Designing an antibody Fv against SdhE

The target was the bacterial FAD assembly factor SdhE: MSRFHNSYYKVLDLTDLKKKTLWQCRRGLWELDAILTPFVENHFQNLDINQQNLLIKLLSYEDIDIFDILVTKKQVDLDNEMTKLVNLILSKHLETTKESI

The starting Fv, numbered sequentially along each chain, was: VH: EVQLLESGGGLVQPGGSLRLSCAASGFTVSDYYMSWVRQAPGKGLELVSDISKNPRSPATYYSDSVKDRFTISRDDSKNTLYLQMNSLRAEDTAVYYCTVNIDGYLAYWGQGTLVTVSS VL: DIQLTQSPSSLSASVGDRVTITCRASQSVDLVGLKSLHWYQQKPGKAPKLLIYRISILESGVPSRFSGSGSGTDFTLTISSLQPEDFATYYCQHSYLSIVTFGGGTKVEIK

Structure prediction before any mutation:
Amino acid sequence: MSRFHNSYYKVLDLTDLKKKTLWQCRRGLWELDAILTPFVENHFQNLDINQQNLLIKLLSYEDIDIFDILVTKKQVDLDNEMTKLVNLILSKHLETTKESI
Amino acid sequence: EVQLLESGGGLVQPGGSLRLSCAASGFTVSDYYMSWVRQAPGKGLELVSDISKNPRSPATYYSDSVKDRFTISRDDSKNTLYLQMNSLRAEDTAVYYCTVNIDGYLAYWGQGTLVTVSS
Amino acid sequence: DIQLTQSPSSLSASVGDRVTITCRASQSVDLVGLKSLHWYQQKPGKAPKLLIYRISILESGVPSRFSGSGSGTDFTLTISSLQPEDFATYYCQHSYLSIVTFGGGTKVEIK
Repeated sequence: MSRFHNSYYKVLDLTDLKKKTLWQCRRGLWELDAILTPFVENHFQNLDINQQNLLIKLLSYEDIDIFDILVTKKQVDLDNEMTKLVNLILSKHLETTKESI
Repeated sequence: EVQLLESGGGLVQPGGSLRLSCAASGFTVSDYYMSWVRQAPGKGLELVSDISKNPRSPATYYSDSVKDRFTISRDDSKNTLYLQMNSLRAEDTAVYYCTVNIDGYLAYWGQGTLVTVSS
Repeated sequence: DIQLTQSPSSLSASVGDRVTITCRASQSVDLVGLKSLHWYQQKPGKAPKLLIYRISILESGVPSRFSGSGSGTDFTLTISSLQPEDFATYYCQHSYLSIVTFGGGTKVEIK
């Protein structure tokens, strides 16, 4: 693969992937939008590819399942890498909440 | 400038129907959660219905008092929120407010439209 | 579902008085820092107006004599020095899973 093609495709793919991921943050529950949309807008570009793929996987879940992962924390059957991503999402959300004060 | 203008209220007999409209300007209705809130004369505020901002298949919510009788919808081409009210009862008599729901709080309110259900 | 109980339901006060209104939730409303407790002011014949959101943040244009505080289940709205334009009904509000819940309201009247 040419270096130019890889660099150009990688930049466009990341930009398009971020836009697609932001679209997926539009949920049926306001709590999910409030946590997920700022995270993707501000931090998606700082995730490695595995974390980006895990985030896209998380967004493929039903709203009530995502709610039980992020808000109520009733879901405990998460693998270690998904748990790390969830904790990162919540830590960034809590930083934003402190700055609002 | 954000504006919400409700219309379609009036006097109706029990069992009748009305459609409320909320014309919005200064923002795109489908980009926000929107709510209908009502207030019976001399009473407090009550949620009627919500619609989410998912443009393909928006989630809707109805309070138990209106479920199966009222339908919330929006028309993106007209930037307008609707409340279809069927099988109206005297207990539905209220001022109906259109609101913009931002992160769980109701940031903007219309002036309200009065619905009176009376025989 | 969460119930919000406001107290008092009404009060009489004079201009210059300090007024405190309480909102009590049947369960904690502070899930993961969402701070979903808000206050509205409604004058007779007018639509409600957002006053305070996320417990303590004043909406743009709201005078600094208004303040909100609280955590868990107990929340207060305080008016440090009541003005003539502050005679109104005040509502607290919470949201959870698309359900918007209001308190019963507190009417603040001229003594």

All structures and binding outcomes described here came from computation, and none was measured.

1. From what the model said, heavy-chain Asp31 to Tyr with light-chain Leu97 to Trp likely diminished binding. The aspartate had formed a salt bridge with target Arg26, while the leucine lay against target Leu29 and Phe67. No reliable complex emerged, so either the lost charge or the added bulk could have been responsible.

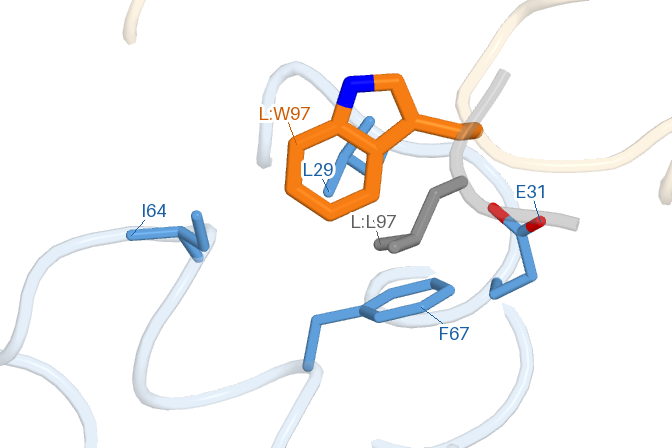
Light-chain Leu97 to Trp near target Leu29, Glu31 and Phe67, with the old side chain gray, the new one orange and target residues blue. Only one of the repeated predictions is pictured each time, with dashes for its possible hydrogen bonds; a bond that most other predictions lack is treated as absent in the text.

2. With light-chain Leu97 to Thr, affinity was predicted to rise. Threonine preserved the packing on target Leu29 and Phe67 and the backbone hydrogen bond to target Glu31, and its backbone also bonded to target Trp30. The smaller side chain may have let the loop settle closer. This design became the current lead.

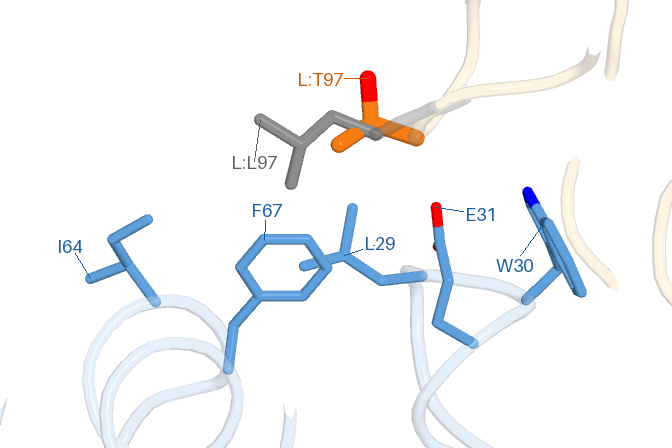
Light-chain Leu97 to Thr near target Leu29, Trp30, Glu31 and Phe67.

3. Light-chain Ser95 to Glu made the modelled Fv bind far worse. Both residues touched target Trp30, but nearby light-chain Thr97 lost its packing on target Leu29 and its hydrogen bond to target Trp30. A long, charged side chain beside the indole probably disturbed the loop.

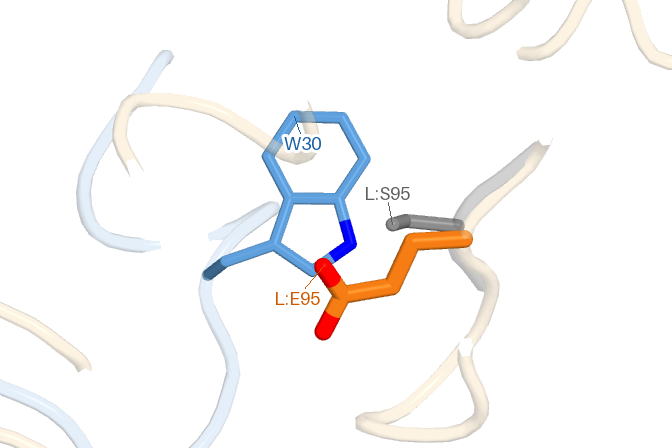
Light-chain Ser95 to Glu beside target Trp30, with the old binder superimposed on the new pose.

4. Heavy-chain Tyr33 to Asn with light-chain Arg54 to Tyr strongly disfavored predicted binding. The tyrosine had rested on target Gly28, Leu29, Trp30 and Asp33 and hydrogen-bonded to the target backbone, whereas the arginine had no consistent partner. Losing the ring seemed the likelier cause, although the variant's placement was uncertain.

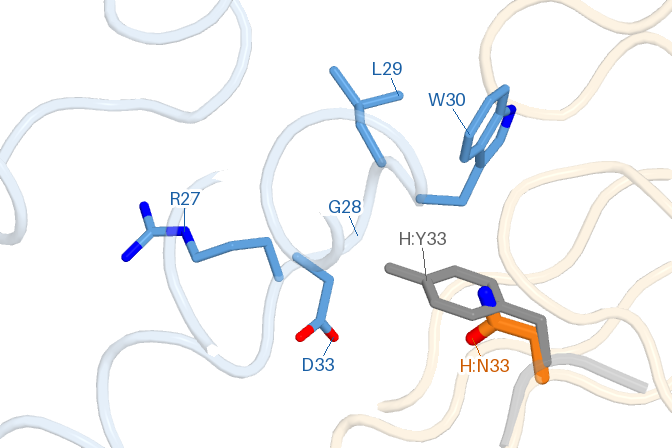
Heavy-chain Tyr33 to Asn, overlaid on the earlier pose near target Gly28, Leu29, Trp30 and Asp33.

5. According to the model, heavy-chain Ser30 to Phe, Ser52 to Asp and Gly104 to Val, with light-chain Tyr96 to Arg, likely weakened binding greatly. The serines had met target Arg26 and Gly28, respectively, the glycine had grazed target Trp30, and the tyrosine had leaned on target Phe67. Without a dependable structure, crowding could not be distinguished from lost aromatic packing.

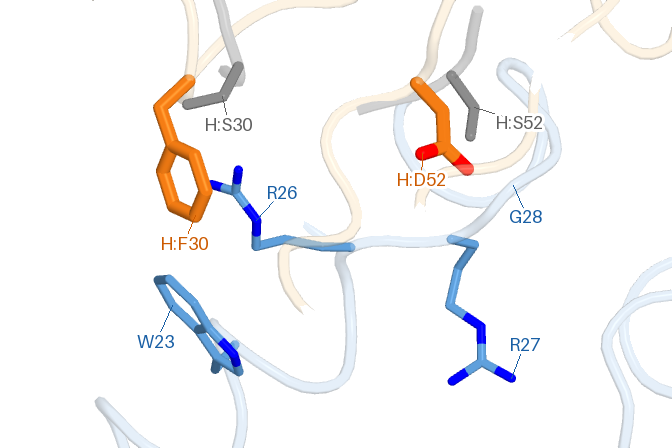
Heavy-chain Ser30 to Phe and Ser52 to Asp near target Trp23, Arg26, Arg27 and Gly28.

6. When the binder carried light-chain Gly33 to Arg, its computed affinity fell sharply. The glycine had only brushed target His93, Leu94 and Thr97. Arginine may have been awkward to accommodate in this version of the loop, but no trustworthy pose was available to explain the loss.

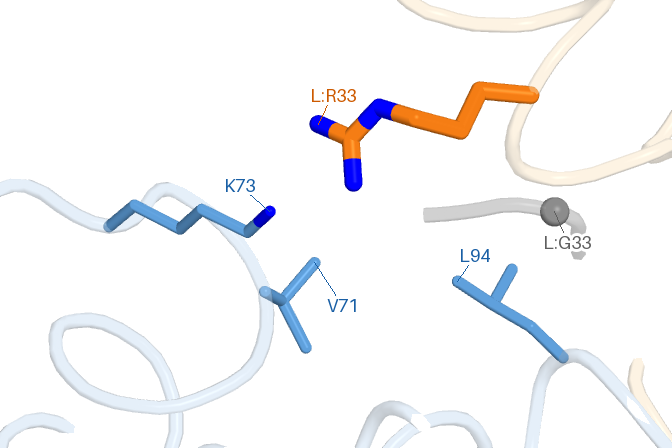
Light-chain Gly33 to Arg, overlaid on the earlier pose near target Val71, Lys73 and Leu94.

7. Heavy-chain Pro55 to Asn and Asp103 to Glu, with light-chain Val32 to Tyr and Tyr96 to Arg, made predicted binding much worse. Proline had packed against target Trp23 and Arg26, valine against target Val71, and tyrosine against target Phe67; aspartate had skimmed target Trp30 and Ala34. Several nonpolar contacts were thus at stake together, and the complex could not be modelled reliably.

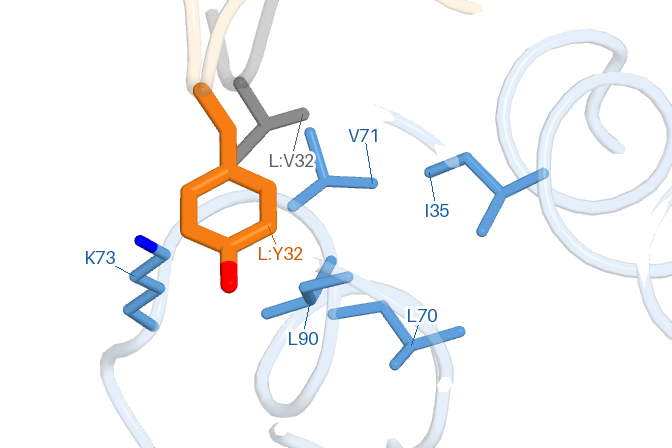
Light-chain Val32 to Tyr, overlaid on the earlier pose near target Ile35, Leu70 and Val71.

8. Heavy-chain Gly104 to Glu, within CDR-H3, strongly disfavored binding in the model and left the pose unresolved. Glycine had made only glancing contact with target Trp30, so the result suggested that the space beside this ring poorly tolerated a long, charged side chain.

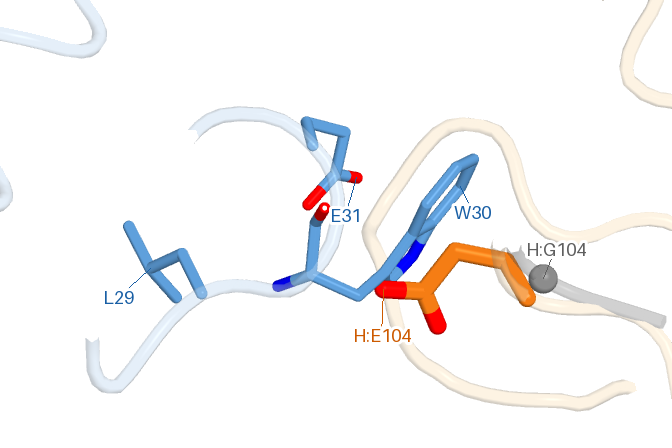
Heavy-chain Gly104 to Glu, overlaid on the earlier pose near target Leu29, Trp30 and Glu31.

9. By the model's account, heavy-chain Ser30 to Asp and Tyr33 to Phe, with light-chain Arg54 to His and Ser95 to Gly, likely diminished binding severely. The heavy-chain serine's backbone had bonded to target Arg26, the tyrosine and light-chain serine had contacted target Trp30, and the arginine had lacked a lasting contact. No convincing pose emerged, and no single mutation could be blamed.

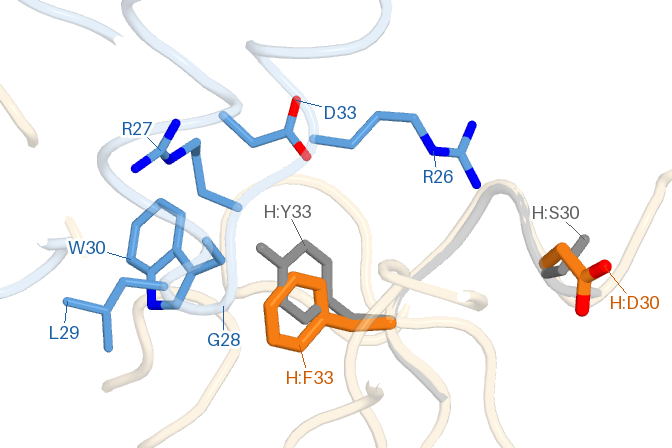
Heavy-chain Tyr33 to Phe and Ser30 to Asp, overlaid on the earlier pose near target Arg26 through Trp30.

10. With heavy-chain Tyr33 to Arg, Ser52 to Asn and Gly104 to Phe, plus light-chain Leu34 to Tyr, expected affinity dropped steeply. The serine had adjoined target Gly28, and the others had bordered target Trp30, with leucine also reaching target Glu31. Crowding around this stretch was plausible, but the new arrangement was too uncertain to confirm it.

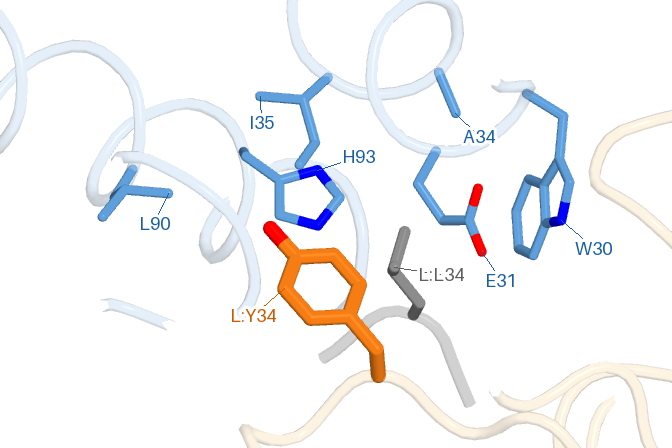
Light-chain Leu34 to Tyr, overlaid on the earlier pose near target Trp30, Glu31, Ile35 and His93.

11. Heavy-chain Tyr33 to His and Lys53 to Thr, with light-chain Leu31 to Met and Arg54 to Gly, made the modelled Fv bind worse. Histidine hydrogen-bonded to target Asp33 but lost tyrosine's bonds to the target backbone and its packing on target Gly28. Threonine bonded to the backbone of target Arg27 but gave up lysine's salt bridge with target Asp33. These losses apparently outweighed new contacts from methionine to target Thr72 and from light-chain Leu34 to target His93. Light-chain position 54 remained unengaged.

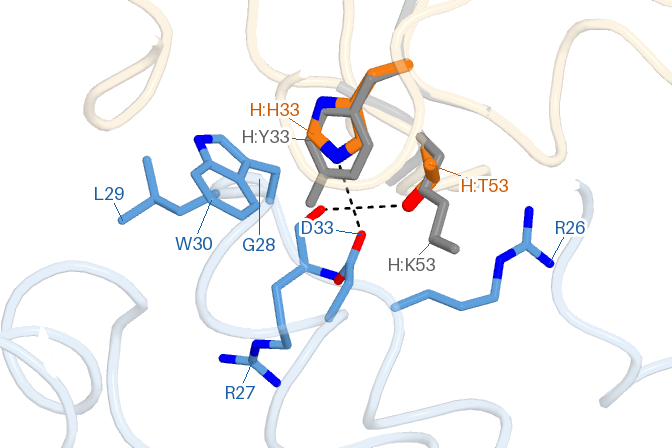
Heavy-chain Tyr33 to His and Lys53 to Thr near target Arg27, Trp30 and Asp33, with the old binder superimposed on the new pose.

12. Heavy-chain Asp103 to Lys with light-chain Gly33 to Leu heavily disfavored computed binding. Aspartate had lightly touched target Trp30 and Ala34, and glycine had skirted the target helix around His93. Charge reversal or added bulk might have mattered, but the model gave no firm structure by which to judge.

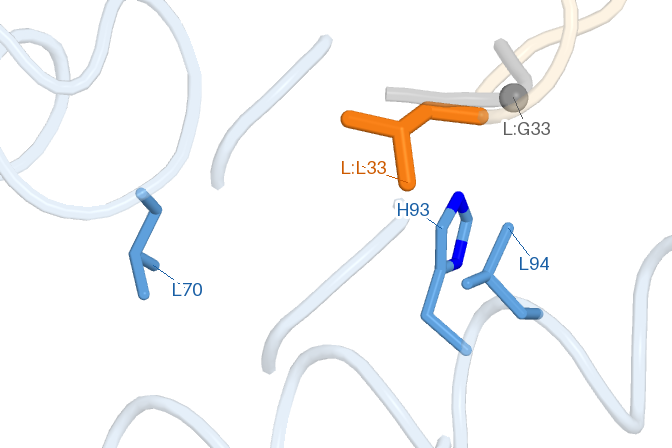
Light-chain Gly33 to Leu near target Leu70, His93 and Leu94.

13. From what the model said, heavy-chain Tyr33 to Phe with light-chain Ser95 to Thr likely enhanced binding. Phenylalanine stayed against target Gly28, Leu29 and Trp30 while giving up the hydrogen bonds to the target backbone, so the hydroxyl appeared dispensable. Threonine, like serine, met target Trp30. No new contact explained the gain. Both mutations entered the current lead.

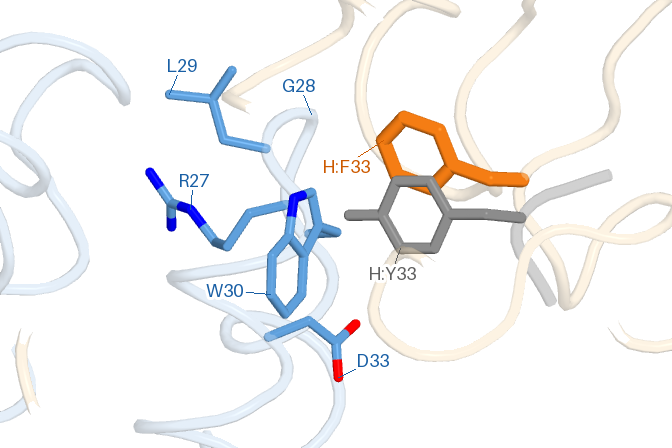
Heavy-chain Tyr33 to Phe near target Arg27 through Trp30 and Asp33.

14. When the binder carried heavy-chain Ser30 to Pro and light-chain Tyr96 to Glu, its predicted affinity fell. Backbone hydrogen bonds to target Arg26 disappeared at both heavy-chain position 30 and heavy-chain Asn54. Glutamate lost tyrosine's packing on target Phe67 and merely grazed target Trp30 and Glu31. Either mutation could have accounted for the decline.

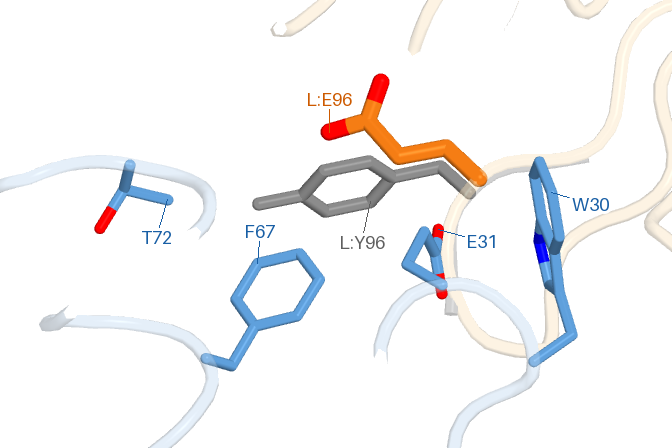
Light-chain Tyr96 to Glu near target Trp30, Glu31, Phe67 and Thr72.

15. Heavy-chain Ser30 to Asn, with light-chain Gly33 to Arg, Ser36 to Thr and Ser56 to Thr, made computed binding worse. Asparagine kept the backbone bond to target Arg26, light-chain Thr36 still met target Trp30, and light-chain position 56 still had no steady partner. Unlike in round 6, the arginine found a place, against target Leu94. Heavy-chain Lys53, however, lost its packing on target Arg26, which offered at most a partial explanation.

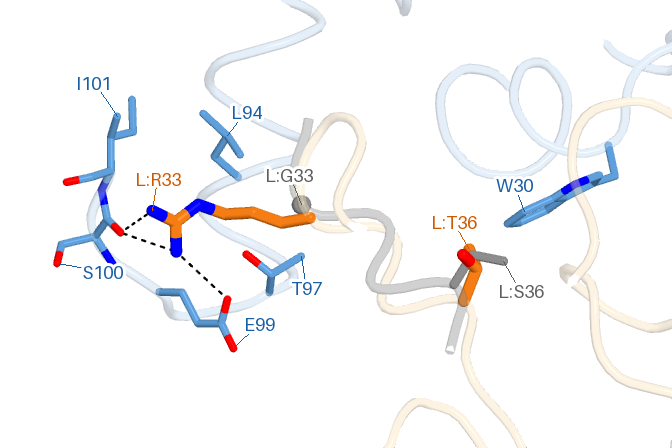
Light-chain Gly33 to Arg and Ser36 to Thr near target Trp30, Leu94 and Thr97.

16. Heavy-chain Pro55 to Arg and Gly104 to Ser, with light-chain Val32 to Ile and Leu34 to Phe, favored predicted binding. Arginine traded proline's contact with target Trp23 for a salt bridge to target Asp63 and a hydrogen bond to the backbone of target Arg26, despite lying near the like-charged target Arg27. Serine rested against target Trp30. Isoleucine added packing on target Ile35 and His93, and phenylalanine on target Ala34 and Ile35, probably filling that largely nonpolar surface better. Elsewhere, heavy-chain Ala59 replaced heavy-chain Ser52 against target Gly28, and light-chain Thr95 stopped packing on target Trp30. All four mutations were kept, though their contributions could not be separated.

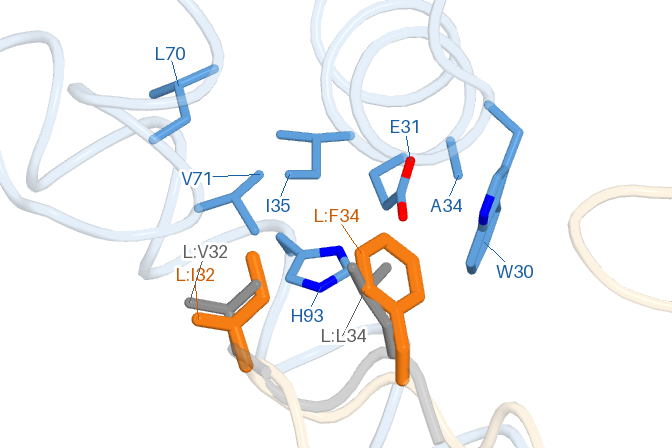
Light-chain Val32 to Ile and Leu34 to Phe near target Trp30, Ala34, Ile35, Val71 and His93.

The best design came from round 16 and was predicted to bind far better than the start. It combined heavy-chain Tyr33 to Phe, Pro55 to Arg and Gly104 to Ser with light-chain Val32 to Ile, Leu34 to Phe, Ser95 to Thr and Leu97 to Thr.

Its sequence was: VH: EVQLLESGGGLVQPGGSLRLSCAASGFTVSDYFMSWVRQAPGKGLELVSDISKNRRSPATYYSDSVKDRFTISRDDSKNTLYLQMNSLRAEDTAVYYCTVNIDSYLAYWGQGTLVTVSS VL: DIQLTQSPSSLSASVGDRVTITCRASQSVDLIGFKSLHWYQQKPGKAPKLLIYRISILESGVPSRFSGSGSGTDFTLTISSLQPEDFATYYCQHTYTSIVTFGGGTKVEIK

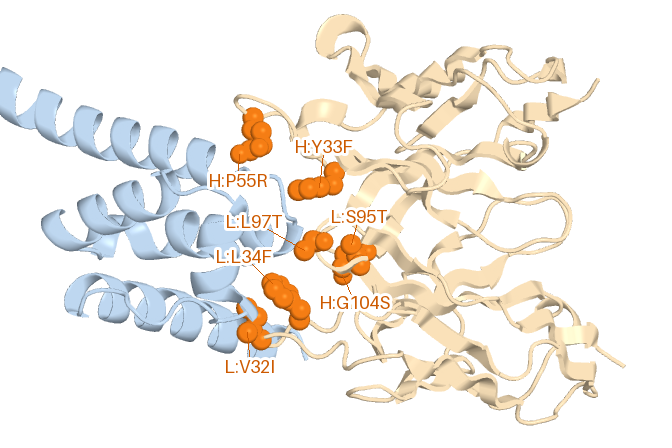
The whole final complex, with the target pale blue, the binder pale orange and side chains that differ from the start as orange spheres.

The predictions favored a binder that enclosed target Trp30 and the loop preceding it, using aromatic rings at heavy-chain 33 and light-chain 34 and small, uncharged residues at heavy-chain 104 and light-chain 95 and 97. Hydrophobic side chains at light-chain 31, 32 and 34 covered the target surface around Ile35, Val71 and His93, while light-chain Tyr96 met target Phe67. Complementary charges completed the preferred interface, with heavy-chain Asp31, Lys53 and Arg55 paired to target Arg26, Asp33 and Asp63, respectively.

The clearest choices to avoid, each tested alone, were glutamate at light-chain 95 or heavy-chain 104 and arginine in place of light-chain Gly33. Less certainly, because the mutations came in combinations, the predictions also favored keeping the salt bridges and avoiding polar or charged replacements for the rings at heavy-chain 33 and light-chain 96.